# Nanobody variants against cytochrome c553

The target is periplasmic monoheme cytochrome c553: MKKLLVLSTLACLSVSAFAADGATLYKKCAVCHGAKADKVYLNKVPALNTLTAAERLQYMKDYAAGKRNAYGQGAIMKINLKGLTEADFKAIEEYIESLKK

The starting nanobody is: DVQLVESGGGLVQPGGSLRLSCAASGRSISTFDMGWFRQAPGKEREFIGAIDKDGSETYYAVSEKGRFTISRDNSKNTLYLQMNSLRPEDTAVYYCAAFGLFYSGGRGYAEFYWGQGTLVTVSS

This is the structural model for those sequences.
């Protein structure tokens, strides 16, 4: 029998006031991706600001699920994205999009 | 804030082993995911591996090829990296990192801290 982890996740949604905004979540990401999402990490990981919004969102979900290992970086992306909700991914994505000036 | 100080670096021959330590102070590392990075001359910092808060999951970059083992002892506030079968291309400054997502006052925020680094030279 699967534990009710899904229901506890839904119970955590009742505390949506704890959801971080995209800028504060992005602070960890900036370490590798740059403060303006414009850094090409290791001369091979494309700058996040060159991806579409749909690509960024889908890739974050794929990394968190362990389904993506682009450029050999899946492990670090997974540990930084596991435990985040889809709302968190959307918040991060919207913040990155706001930096494309 | 958390302060991170690495130790255990030095000169080692190819095929040798080293164990790096990262002593933390200021805050318990039990609230952080922890990681190791390295920076070879002329290159940028490269992820090596990470371990979650309670040590239940470890994550390794493909480049280490199973030669490195990350562990933590939260009661000693210390992170470790066991490096085996060392090669000249492993020569780098090795950095400890502490990071994670935290909640305070109903707001979430992310933190990321670096250590000062310890030099590992692999040469005959």
């Amino acid at each position: 029998m699967k534990k009710l982890l899904v229901l506890s996740t839904l119970a955590c949604l009742s505390v949506s006031a704890f959801a971080a905004d995209g800028a504060t979540l992005y602070k960890k990401c900036a370490v590798c991706h740059g403060a303006k999402a414009d850094k090409v990490y290791l001369n091979k990981v494309p700058a996040l600001n060159t991806l579409t919004a749909a690509e960024r969102l889908q890739y974050m979900k794929d990394y968190a699920a362990g389904k993506r290992n682009a450029y050999g970086q899946g492990a670090i992306m997974k540990i930084n994205l596991k435990g985040l909700t889809e709302a968190d991914f959307k918040a991060i994505e919207e913040y990155i999009e706001s930096l494309k000036k | 804030d958390v302060q991170l100080v690495e130790s255990g670096g030095g000169l080692v021959q190819p095929g040798g082993s080293l164990r790096l330590s990262c002593a933390a102070s200021g805050r318990s590392i039990s609230t952080f995911d922890m990681g190791w990075f390295r920076q070879a001359p002329g290159k940028e910092r490269e992820f090596i591996g990470a371990i979650d808060k309670d040590g239940s999951e470890t994550y390794y970059a493909v480049s280490e090829k199973g030669r490195f083992t990350i562990s933590r002892d939260n009661s000693k506030n210390t992170l470790y990296l066991q490096m085996n079968s060392l090669r000249p291309e492993d020569t780098a400054v090795y950095y400890c990192a502490a990071f994670g997502l935290f909640y305070s006052g109903g707001r979430g925020y992310a933190e990321f801290y670096w250590g000062q680094g310890t030099l590992v030279t692999v040469s005959s």

All structures and binding effects here are computed with a model, not measured. Numbering is sequential along each chain, and residues belong to the nanobody unless marked as the target's.

CDR3 lies along a target helix, with R107 pairing with target D21, the G108 and A110 backbones hydrogen-bonding to target T24, and F112 touching target V31. D33, A50, Y59 and F99 surround target I79 on another helix, while D52 and E57 form salt bridges with target K82. Framework residues E44 to F47 meet the target loop carrying K39, Y41 and L42. This design is the first baseline, the best so far against which a trial is judged.

## Trial 1: D52Y

D52Y in CDR2 is predicted to diminish binding. Tyrosine rests against target I79 and K82 but gives up the salt bridge to that lysine, and E57 and Y59 lose their polar links to it too. Packing seems a poor exchange for charge pairing here.

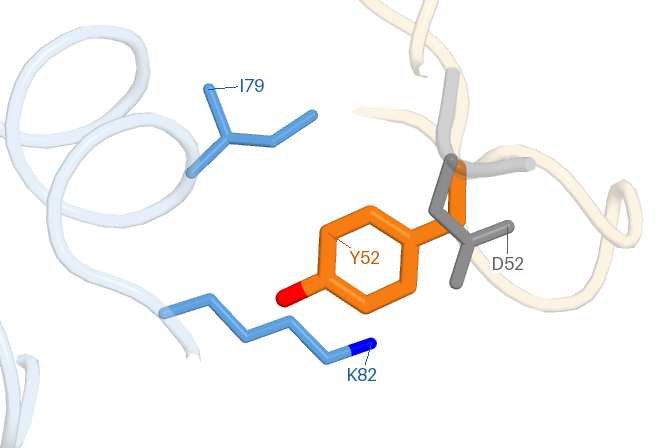
D52Y beside target I79 and K82, with the old side chain gray, the new one orange and target residues blue. Only one of the repeated predictions is pictured each time, with dashes for its possible hydrogen bonds; the text goes by what most predictions agree on, which may be fewer bonds.

## Trial 2: F99Y

Predicted binding diminishes with F99Y in CDR3. Phenylalanine sits against target I79 and N80, whereas the variant cannot be placed reliably. The added hydroxyl may lack room or a hydrogen-bond partner.

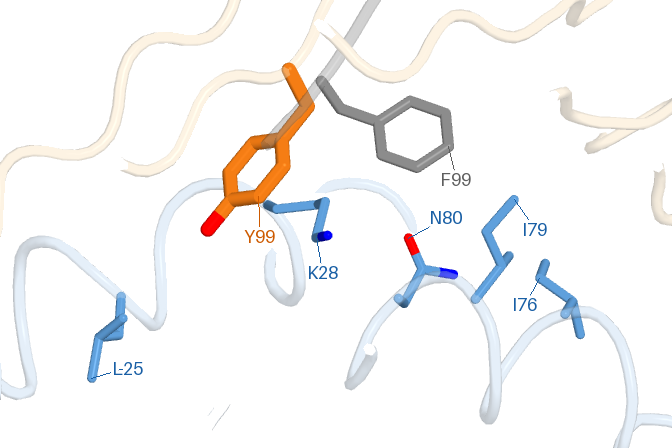
F99Y among target K28, I76, I79 and N80.

## Trial 3: F99K

F99K is predicted to diminish binding sharply. A flexible, charged chain replaces the ring against target I79 and N80, and no dependable pose emerges. Taken with the tyrosine result, this suggests a nonpolar site.

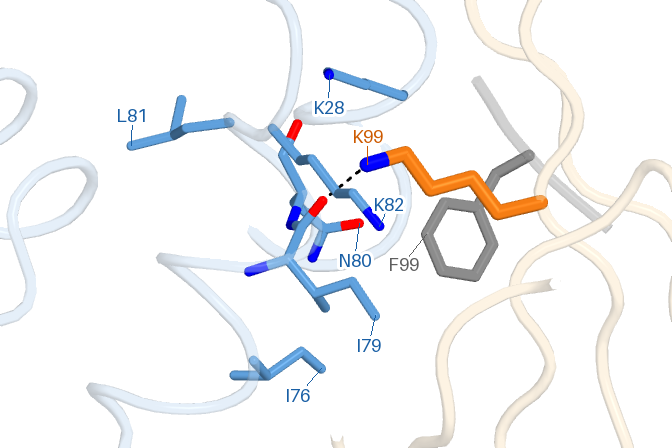
F99K with target K28, I76, I79 and N80.

## Trial 4: A110K

The CDR3 replacement A110K greatly diminishes predicted binding. Alanine nestles against target L25 and K28 while its backbone bonds to that of target T24. The variant's placement is uncertain, but lysine is probably too long for so close an approach.

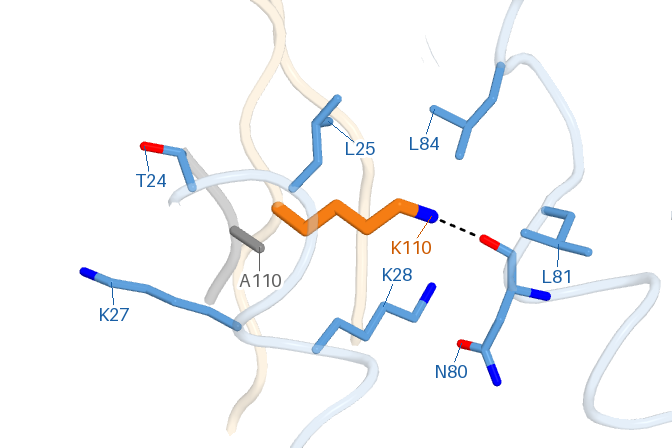
A110K near target T24, L25, K27 and K28.

## Trial 5: A50M and L101A

Together, A50M and L101A are predicted to diminish binding severely. In the baseline, A50 in CDR2 touches target I79 and L101 in CDR3 touches target L25. Methionine could crowd its site, or alanine could leave a gap; the pose is unresolved and the effects cannot be separated.

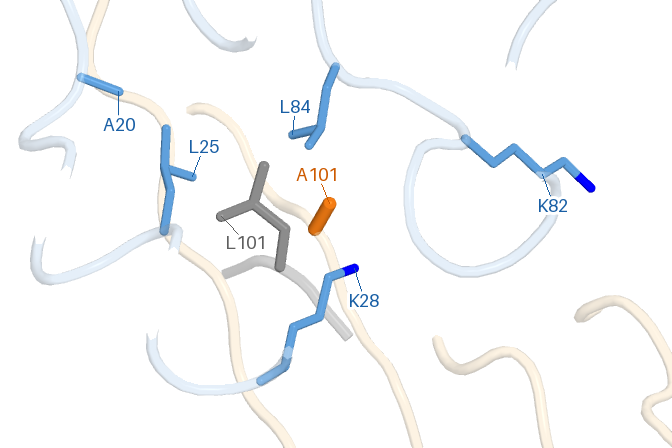
L101A with target L25, K28 and L84.

## Trial 6: D33V and Y59W

Pairing D33V with Y59W strongly diminishes modelled binding. D33 in CDR1 meets target I79, while Y59 in CDR2 covers target A75, K78 and I79 and hydrogen-bonds to target K82. Either the lost charge or the larger ring might disturb this patch, but there is no trustworthy structure to tell.

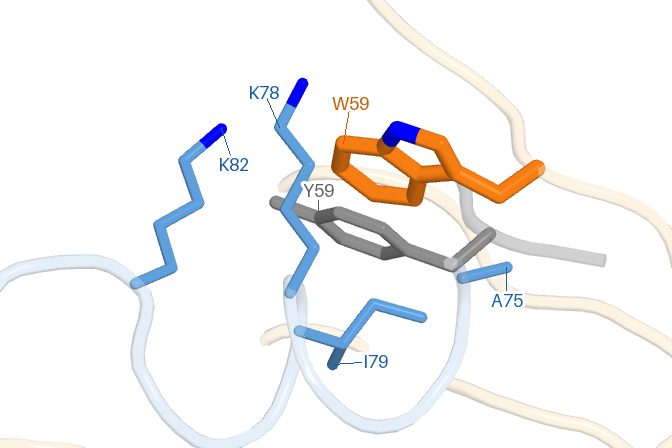
Y59W beside target A75, K78, I79 and K82.

## Trial 7: G108R

G108R in CDR3 is predicted to boost binding. The backbone bond to target T24 survives, and arginine adds a salt bridge to target D88 and a hydrogen bond to the backbone of target G83. These apparently outweigh the loss of Y59's bond to target K82. G108R enters the baseline.

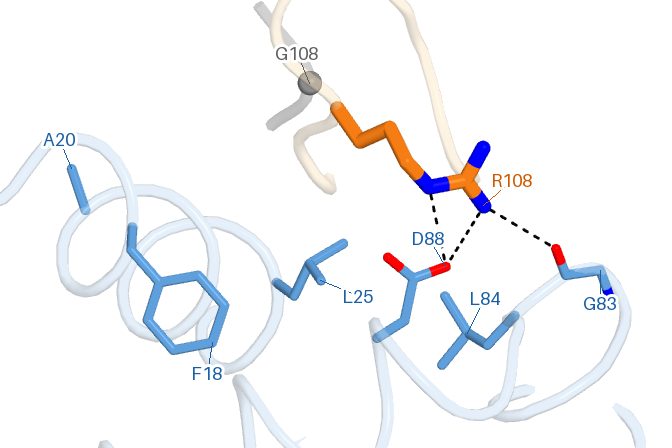
G108R with target L25, G83, L84 and D88.

## Trial 8: R107K and F112T

R107K with F112T is expected to diminish binding greatly. In the baseline, R107 only grazes target D21, and F112 lies on target V31. The variant has no reliable pose. Trading a ring for a small polar group is a plausible cause, though neither replacement is tested alone.

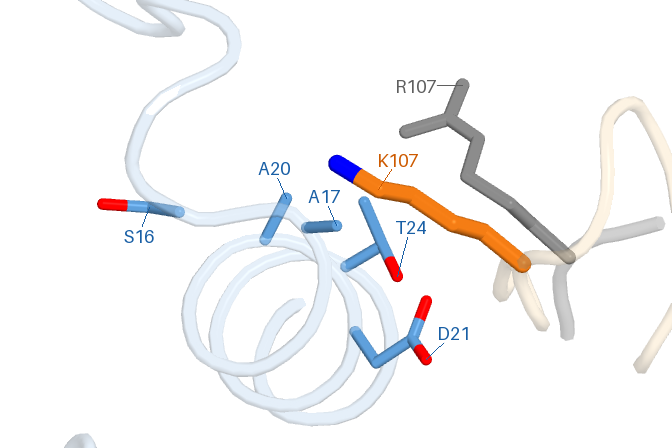
R107K near target A20, D21 and T24, with the variant laid onto the earlier design's pose.

## Trial 9: Y59V

Computed binding diminishes steeply with Y59V. Valine still touches target A75 and I79 but no longer reaches target K78. D33 and E44 also lose packing, although F37 gains contact with target V31. A short branched chain probably covers too little of the helix.

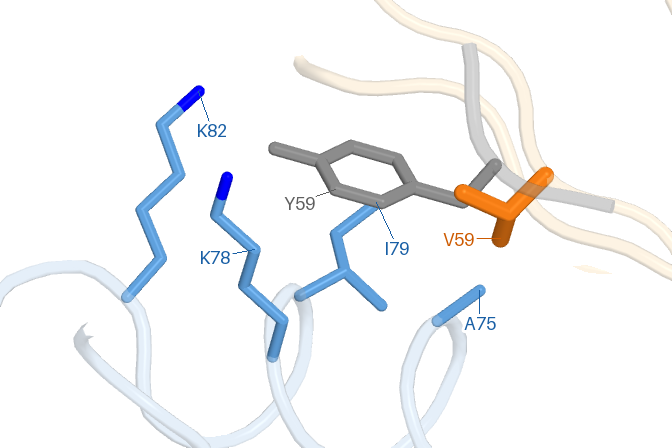
Y59V alongside target A75, K78, I79 and K82.

## Trial 10: A110V

A110V is predicted to diminish binding. Valine contacts target K27 and K28, but the backbone bond to target T24 disappears, as do R108's bonds to target T24 and G83. The extra bulk likely pushes CDR3 out of position.

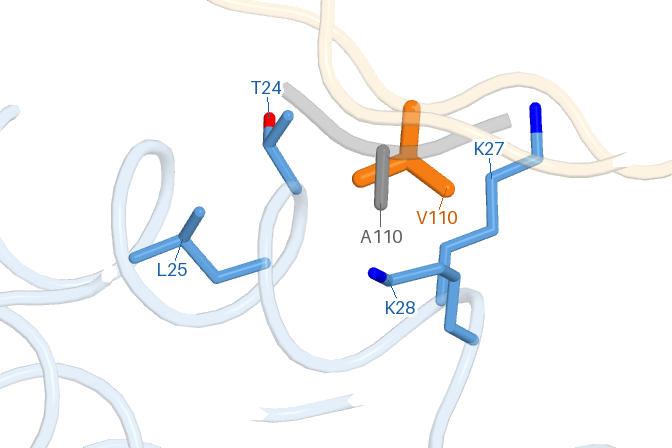
A110V with target T24, L25, K27 and K28.

## Trial 11: A110S

At the same position, A110S boosts predicted binding. Serine keeps alanine's contacts and adds hydrogen bonds to the target backbone at T24, L25 and K28. Y109 settles against target T24, while E46 and F47 lose contacts with the target loop. A small hydroxyl group seems able to bond without crowding, and A110S is carried forward.

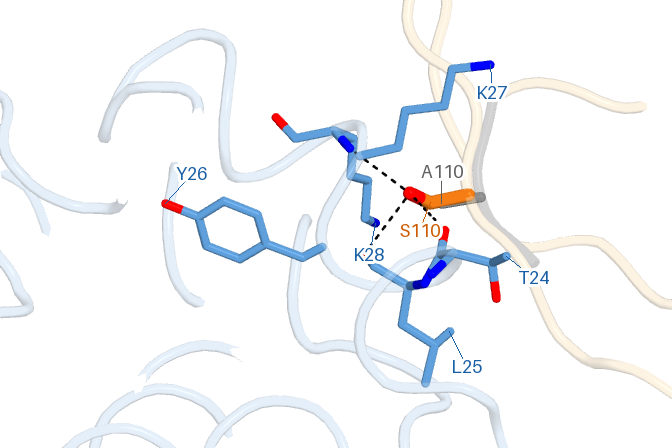
A110S beside target T24 through K28.

## Trial 12: D33S and F112L

Combining D33S and F112L is predicted to diminish binding heavily. Beforehand, D33 touches target I79 and F112 spans target K28 and V31; afterward, the arrangement is uncertain. Both side chains shrink, so lost packing at either could be responsible.

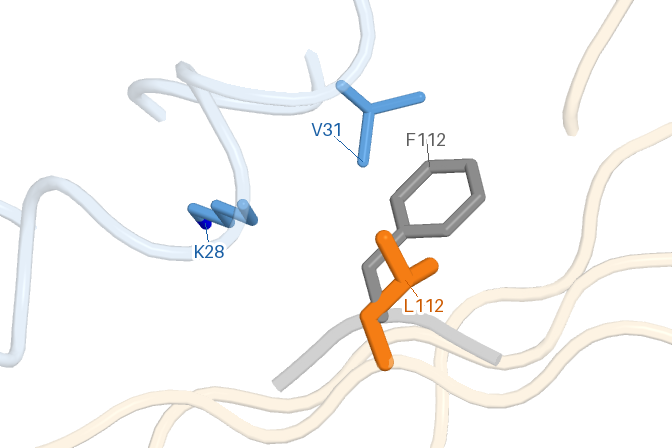
F112L next to target K28 and V31.

## Trial 13: Y59M

Y59M sharply diminishes expected binding. Methionine retains contact with target K78 and I79 and adds target A75, while E57 gains a salt bridge to target K78 and E44 loses packing against target L42. These contacts do not explain the drop. Tyrosine's flat ring or its hydroxyl may matter.

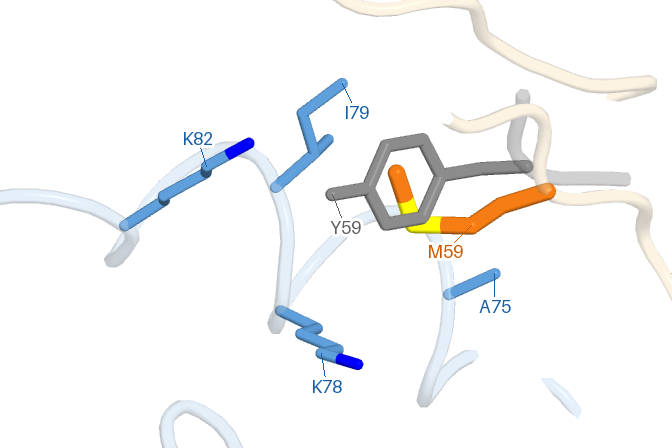
Y59M with target A75, K78, I79 and K82.

## Trial 14: L101V and Y103R

L101V and Y103R together are predicted to boost binding. Valine keeps leucine's contact with target L84 but drops target G83, and neither residue at 103 touches the target steadily. Y59 and R108 gain packing against target K82 and L25 respectively, while R108 loses its bond to target G83. The source of the gain is unclear, and both replacements join the baseline.

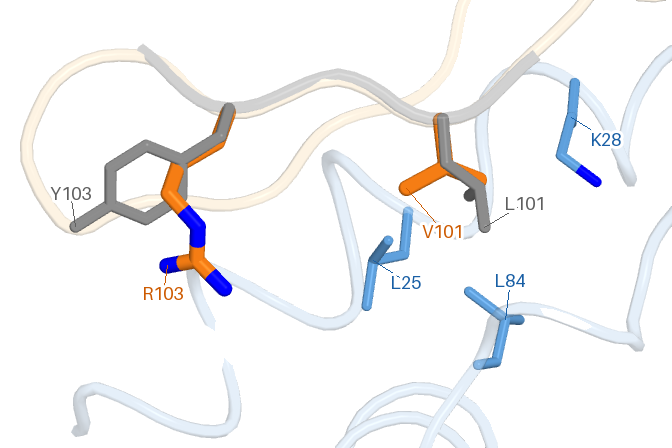
L101V and Y103R with target L25, K28 and L84, the old binder laid onto the new pose.

## Trial 15: R108Y

With R108Y, predicted binding diminishes greatly. Tyrosine lies against target T24 and L25 but loses the salt bridge to target D88 and the backbone bond to target T24. R107 also loses its pairing with target D21. Arginine's reach and positive charge appear important here.

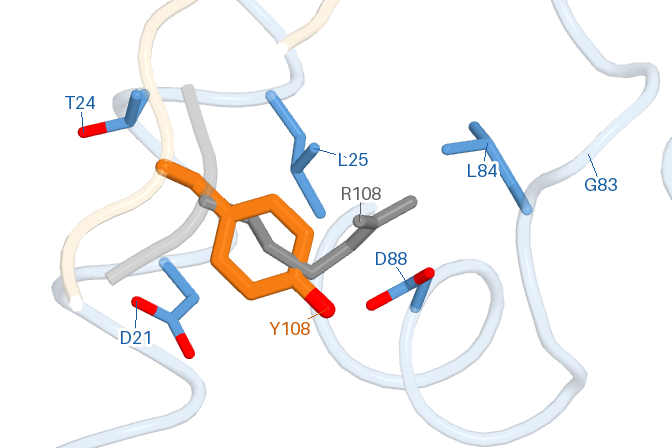
R108Y among target D21, T24, L25 and D88.

## Trial 16: D33S and S110R

D33S plus S110R is predicted to diminish binding severely. The replacements alter D33's contact site at target I79 and remove the hydroxyl that bonds to the target backbone around T24 to K28. No convincing pose results. Crowding by arginine would fit the lysine and valine results, but D33S may contribute.

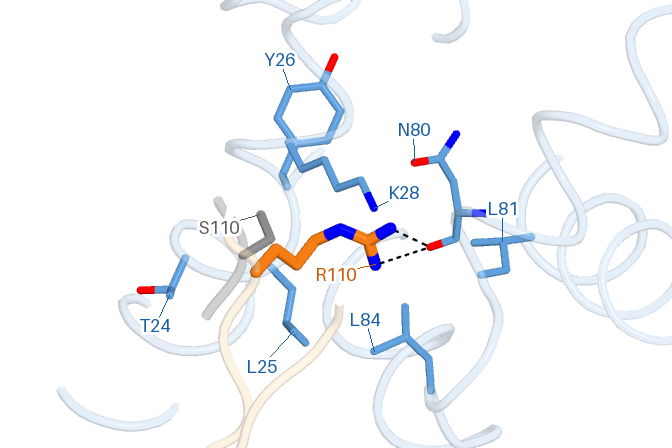
S110R near target T24, L25, K28 and N80.

## Trial 17: V101T and S110G

V101T with S110G leaves predicted binding about the same. Glycine retains only the backbone bond to target T24, while threonine stays against target L84 and adds a hydrogen bond to target K28. Gain and loss may cancel, or both may be minor. The baseline keeps V101 and S110.

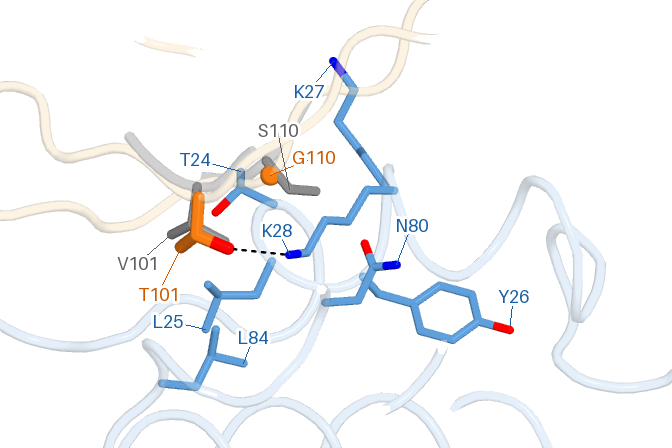
S110G and V101T with target T24, L25, K28 and L84.

## Trial 18: F112I

F112I is predicted to diminish binding. Isoleucine touches target K28 and V31 just as phenylalanine does, so the contacts offer no explanation. A broad ring may simply cover them better.

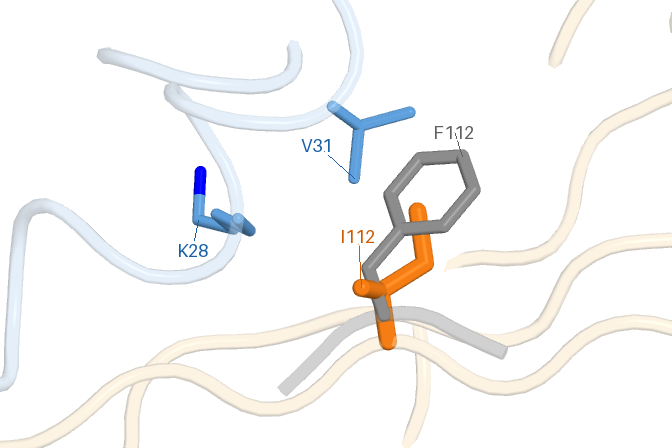
F112I beside target K28 and V31.

## The final design and what the target favors

The best design overall comes from trial 14 and carries L101V, Y103R, G108R and A110S. It is predicted to bind far better than the start, with a confidently modelled interface.

Its sequence is: DVQLVESGGGLVQPGGSLRLSCAASGRSISTFDMGWFRQAPGKEREFIGAIDKDGSETYYAVSEKGRFTISRDNSKNTLYLQMNSLRPEDTAVYYCAAFGVFRSGGRRYSEFYWGQGTLVTVSS

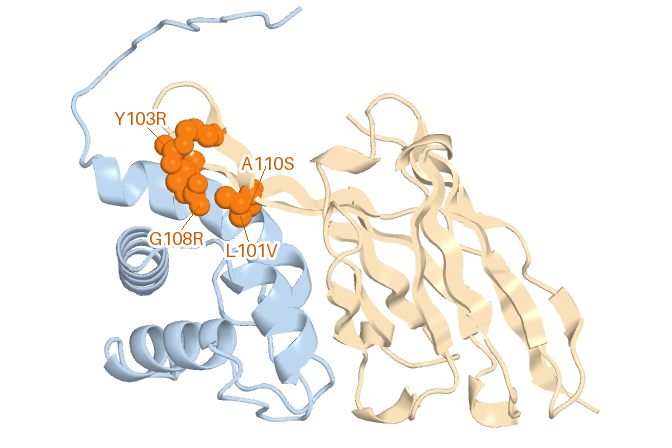
The whole final complex, with the target pale blue, the nanobody pale orange and side chains that differ from the start as orange spheres.

The predictions favor a CDR3 held close to the target helix around T24 to K28. Position 110 suits a small residue, with serine outranking alanine and glycine tolerated alongside V101T. Position 108 suits arginine, which reaches target D88, and position 112 suits phenylalanine against target K28 and V31. V101, on target L84, and R103 are favored as a pair, their separate roles unresolved.

Around target I79, the predictions favor phenylalanine at 99 and tyrosine at 59, with an acidic residue at 52 facing target K82. D33 and A50 also line this patch but are varied only in combinations. E57 and the framework contacts with target V31, K39, Y41 and L42 contribute to the modelled interface without being tested.

The predictions argue against bulk at 110, added polarity at 99, nonaromatic residues at 59 or 112, and trading the salt bridges at 52 or 108 for aromatic packing.